Antibody edits against a Hibiscus trionum transcription repressor

The target, a transcription repressor from Hibiscus trionum: MMVAPRTAEEKGAESVAVVKKSEDPYEDFKRSMLEMIMEKHMFEARDLEQLLQSFLSLNSKQHHRTIVDAFTEIWEALFCD

The starting Fv, with heavy (HC) and light (LC) chains each numbered sequentially: VH: QVQLVQSGAELKKPGSSVKVSCKASGYTFTDFDMNWVKQAPGQGLEWIGRIDPEDGETHYNQDFKDKATLTVDKSTNTAYMELSSLRSEDTAVYYCARSTVIKIGDWGQGTLVTVSS VL: DIQMTQSPSTLSASVGDRVTITCKASENVRFFLSWYQQKPGKAPKLLIYGIPQRATGVPSRFSGSGSGTDFTLTISSLQPDDFATYYCGQIRFVPPTFGQGTKVEVK

All structures and outcomes here are predictions, with no binding measurements behind them.

Problem: With the starting design as the reference, what does the framework edit LC Y49K do?

Solution: The mutant underperforms badly in silico. LC Tyr49 hydrogen-bonds to target Glu49 and packs against it. Lysine offers a complementary charge, yet no reliable pose emerges, suggesting that the ring matters more.

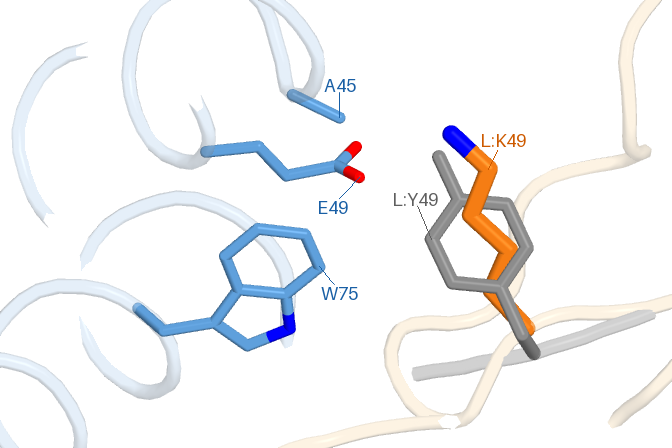
LC Y49K overlaid on the earlier pose near target Ala45, Glu49 and Trp75, with the old side chain gray, the new orange and the target blue. Throughout, dashed lines are the polar contacts of just the one model drawn; the discussion ignores those that don't recur across predictions.

Problem: How does LC R30N+F32Q+G50M+I51L, spanning CDR-L1 and CDR-L2, fare?

Solution: It falls far below the reference, with no dependable pose. In the reference, LC Arg30 pairs with target Glu76, LC Phe32 rests on target Thr72, and the LC Gly50 backbone hydrogen-bonds to target Trp75. LC Ile51 only grazes the target. Methionine may crowd Trp75, but no edit can be blamed individually.

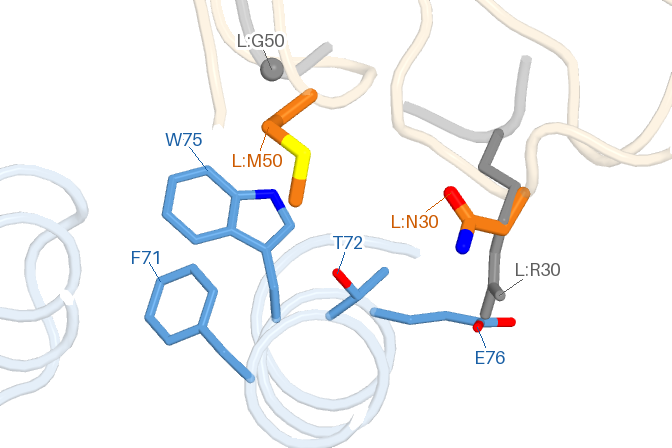
LC G50M and R30N near target Phe71, Thr72, Trp75 and Glu76.

Problem: What about LC R30K alone?

Solution: The mutant performs on a par with the reference. Lysine keeps the charge but only brushes target Thr72 and Glu76, so the salt bridge to Glu76 appears dispensable. Arginine stays.

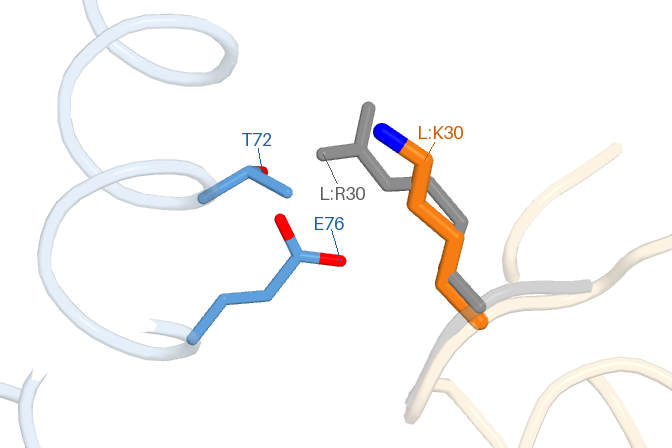
LC R30K beside target Thr72 and Glu76.

Problem: What follows from HC D52E+E57Q in CDR-H2, together with LC F31N+F32D?

Solution: This mutant underperforms by a wide margin and cannot be placed with confidence. HC Asp52 and Glu57 normally form salt bridges with target Lys61. LC Phe31 covers target Thr72, Trp75, Glu76 and Cys80, with LC Phe32 also on Thr72. Small polar groups probably cover this surface poorly, though the HC edits may contribute.

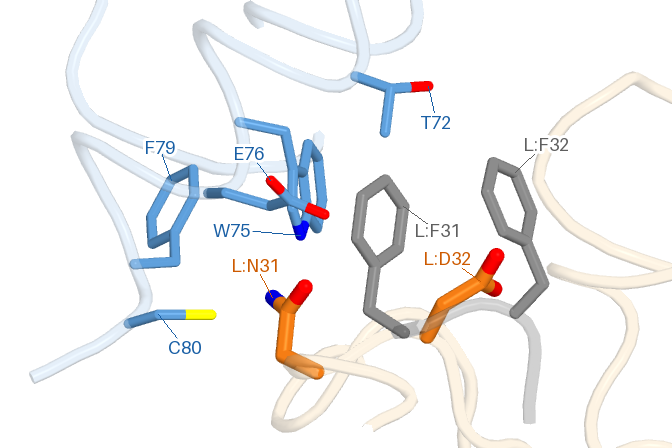
LC F31N and F32D near target Thr72, Trp75, Glu76, Phe79 and Cys80.

Problem: How does LC F32G+Y49F+G50L+I51S compare?

Solution: It does far worse, and its pose is uncertain. The edits remove the ring on target Thr72 and the hydroxyl available to target Glu49, while adding bulk where the LC backbone meets target Trp75. Any of these could be responsible.

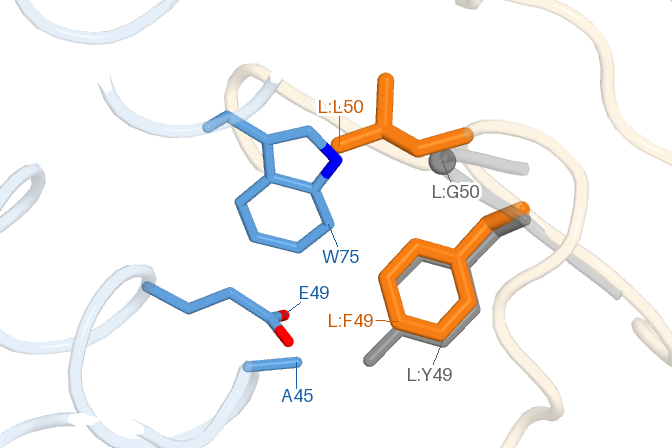
LC G50L and Y49F overlaid on the earlier pose near target Ala45, Glu49 and Trp75.

Problem: What happens with LC F32S+T56G?

Solution: The mutant heavily underperforms in silico, again without a trustworthy pose. LC Thr56, in CDR-L2, hardly reaches target Arg46, so losing the LC Phe32 ring from target Thr72 is the likelier cause.

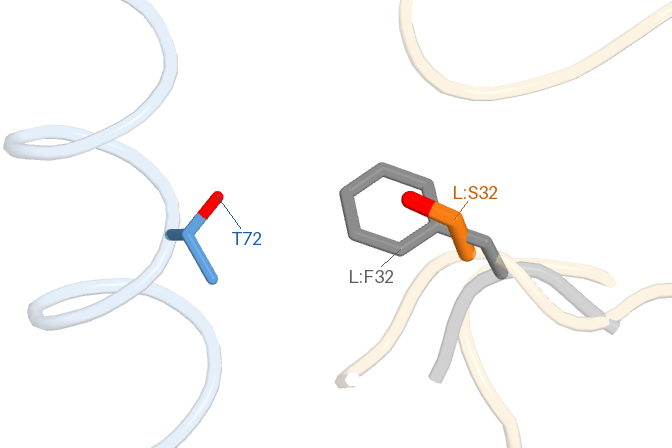
LC F32S beside target Thr72.

Problem: Does LC T56P alone make a difference?

Solution: The result is essentially level, and the reference stands. Proline gives up the faint contact with target Arg46 at no evident cost. This tolerance supports, without proving, the suspicion about LC F32S.

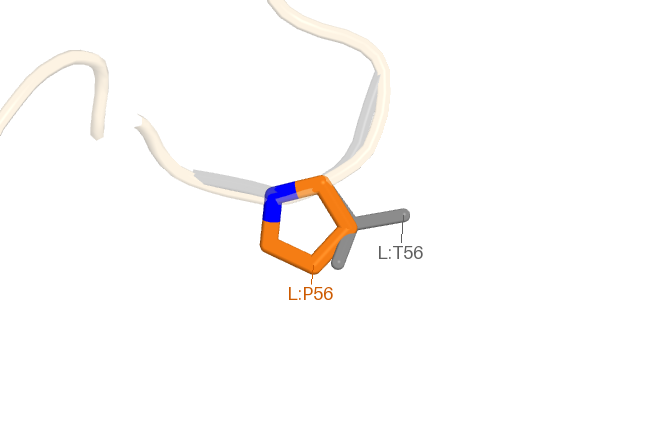
LC T56P, with the old binder overlaid on the new pose and no target residue near enough to draw.

Problem: What does HC V101I do in CDR-H3?

Solution: It underperforms severely. HC Val101 sits against the hydrophobic target residues Leu52 and Val68. Isoleucine adds just one carbon, yet leaves no convincing pose, which suggests a tight fit with little spare room.

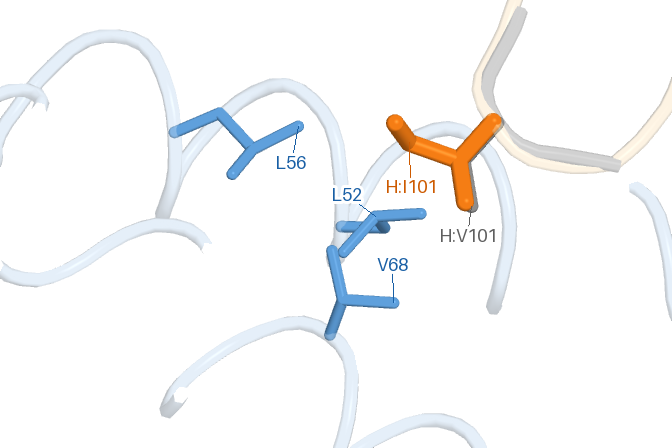
HC V101I among target Leu52, Leu56 and Val68.

Problem: How does HC F32Y, in CDR-H1, fare alongside LC V29I+F31I+V94F?

Solution: The mutant outperforms in silico and becomes the reference. LC Ile31 keeps the packing on target Thr72, Trp75 and Glu76 but leaves Cys80. The pose shifts, bringing LC Ile51 onto target Cys80, LC Pro52 onto target Phe79 and LC Tyr49 onto target Trp75.

HC Tyr32 only skims target Gln53, where phenylalanine packed, and LC positions 29 and 94 make no lasting contact before or after. The broader hydrophobic coverage may explain the gain, but the credit belongs to the set.

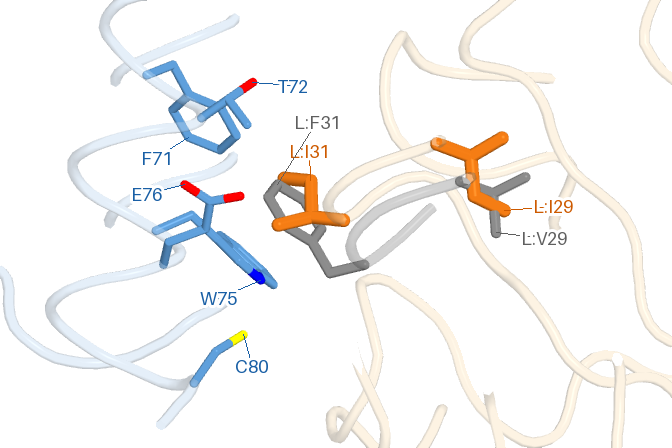
LC F31I and V29I near target Phe71, Thr72, Trp75, Glu76 and Cys80.

Problem: What comes of HC Y32N?

Solution: It outperforms the reference and replaces it. Asparagine drops the light touch on target Gln53, and LC Phe32 loses its packing on target Thr72. The contacts do not explain the improvement, though a ring seems unnecessary at this HC position.

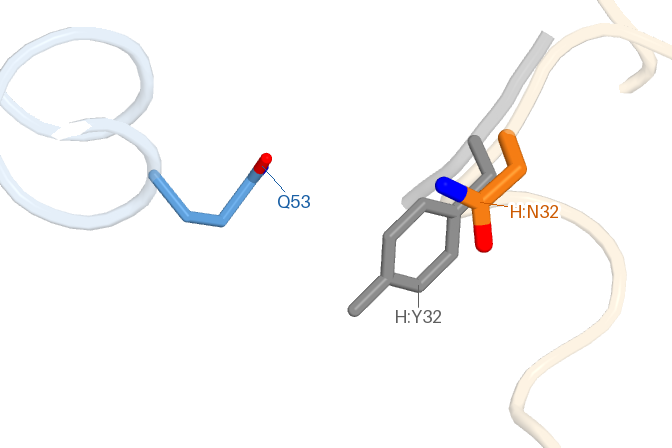
HC Y32N beside target Gln53.

Problem: What is the effect of HC E54K+I102L, in CDR-H2 and CDR-H3?

Solution: The pair outperforms in silico, and both edits carry forward. In the reference, HC Ile102 packs only on target Trp75, whereas leucine also reaches Glu49 and Phe71, as isoleucine did at the start. HC Asp52 regains its salt bridge to target Lys61, while LC Gln53 leaves target Phe79.

Leucine's different branching may suit the shifted pose. HC position 54 has no steady contact with either side chain, but an indirect effect cannot be excluded.

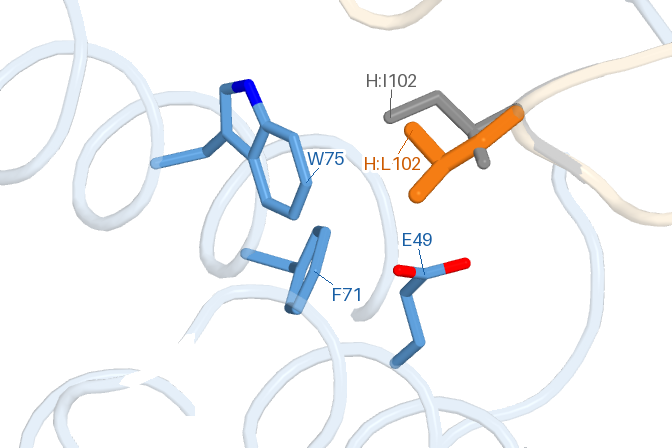
HC I102L near target Glu49, Phe71 and Trp75, with the old binder overlaid on the new pose.

Problem: How does HC N32Y+L102W compare?

Solution: It greatly underperforms the reference. HC Trp102 keeps target Glu49 but trades Phe71 and Trp75 for Leu52, which HC Val101 then loses. The large ring probably fits poorly and displaces its neighbor. HC Tyr32 makes no stable contact, but it trailed asparagine earlier and may share the blame.

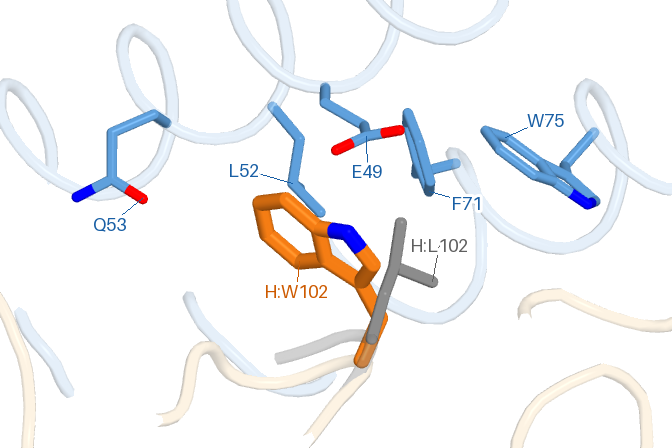
HC L102W among target Glu49, Leu52, Gln53, Phe71 and Trp75.

Problem: What do the CDR-H2 edits HC R50Y+D55S bring?

Solution: The mutant roughly matches the reference and is not kept. The pose moves, HC Tyr50 grazes target Glu10 where arginine had no steady partner, and HC Ser55 gives up the salt bridge to target Lys61. Nearby HC Asp52 and Glu57 may supply enough negative charge.

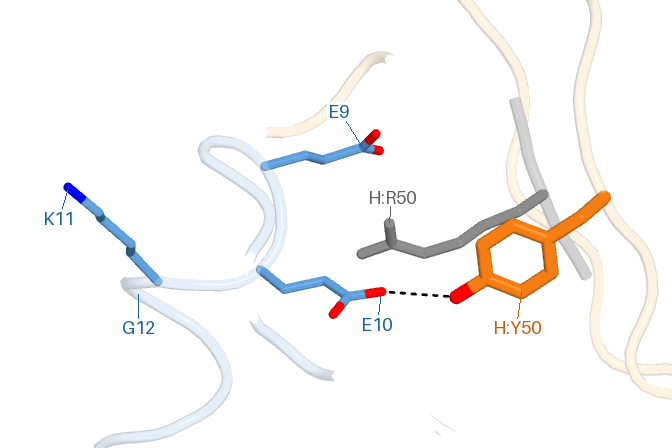
HC R50Y near target Glu9, Glu10, Lys11 and Gly12.

Problem: What about HC G105E in CDR-H3?

Solution: Performance is about unchanged, so glycine stays. Neither residue holds a contact with the target, which probably explains why the added charge is tolerated.

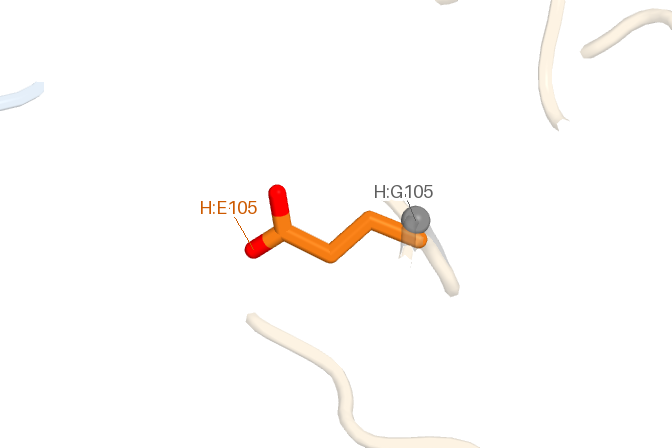
HC G105E, with no target residue close enough to show.

Problem: How does LC I31H fare?

Solution: The mutant underperforms sharply in silico. Histidine packs on target Cys80 instead of Thr72, Trp75 and Glu76, and the pose shifts. LC Gly50 loses its hydrogen bond to target Trp75, LC Arg30 slips off target Thr72, and LC Phe32 leaves target Val68.

New contacts, from HC Asp31 to target Gln53 and LC Arg92 to target Thr72, do not compensate. Since phenylalanine and isoleucine both fit, histidine's polarity is a likelier problem than its ring.

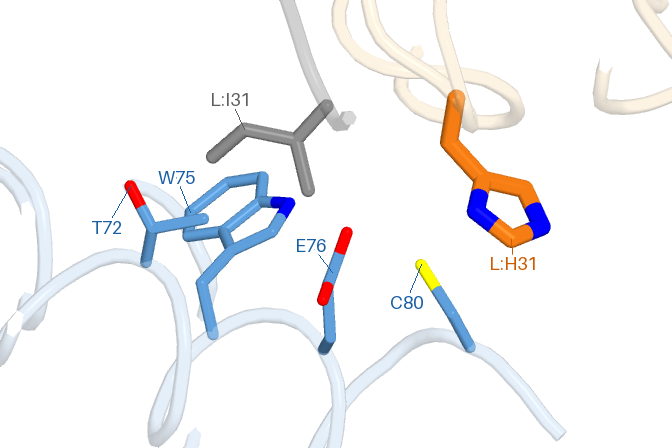
LC I31H near target Thr72, Trp75, Glu76 and Cys80.

The best design carries HC F32N+E54K+I102L and LC V29I+F31I+V94F. It far outperforms the start in silico, with a confidently predicted interface.

Its sequence: VH: QVQLVQSGAELKKPGSSVKVSCKASGYTFTDNDMNWVKQAPGQGLEWIGRIDPKDGETHYNQDFKDKATLTVDKSTNTAYMELSSLRSEDTAVYYCARSTVLKIGDWGQGTLVTVSS VL: DIQMTQSPSTLSASVGDRVTITCKASENIRIFLSWYQQKPGKAPKLLIYGIPQRATGVPSRFSGSGSGTDFTLTISSLQPDDFATYYCGQIRFFPPTFGQGTKVEVK

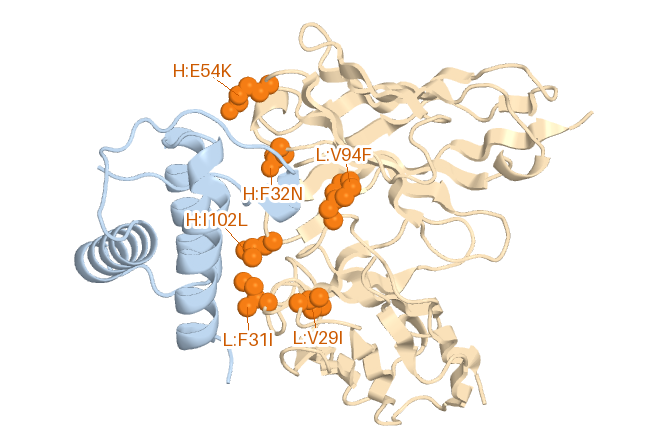
The final complex, with the target pale blue, the binder pale orange and side chains that differ from the start as orange spheres.

The predictions favor closely fitted nonpolar side chains on this target's helical surface: valine at HC 101 against target Leu52 and Val68, leucine at HC 102 against target Phe71 and Trp75, and isoleucine at LC 31 across target Thr72, Trp75 and Glu76. They favor keeping LC Tyr49 on target Glu49 and Trp75. LC Phe32 and Gly50 also look worth preserving, though both are only ever changed alongside other residues. LC Ile51 and Pro52 extend the packing to target Cys80 and Phe79.

Complementary charges surround this core: HC Lys103 meets target Glu49, LC Arg30 meets target Glu76, and acidic CDR-H2 residues meet target Lys61. The salt bridges from LC 30 and HC 55 appear individually expendable. The predictions disfavor extra bulk at HC 101 and probably HC 102, polar side chains at LC 31 and probably LC 32, and exchanging the LC Tyr49 ring for a positive charge.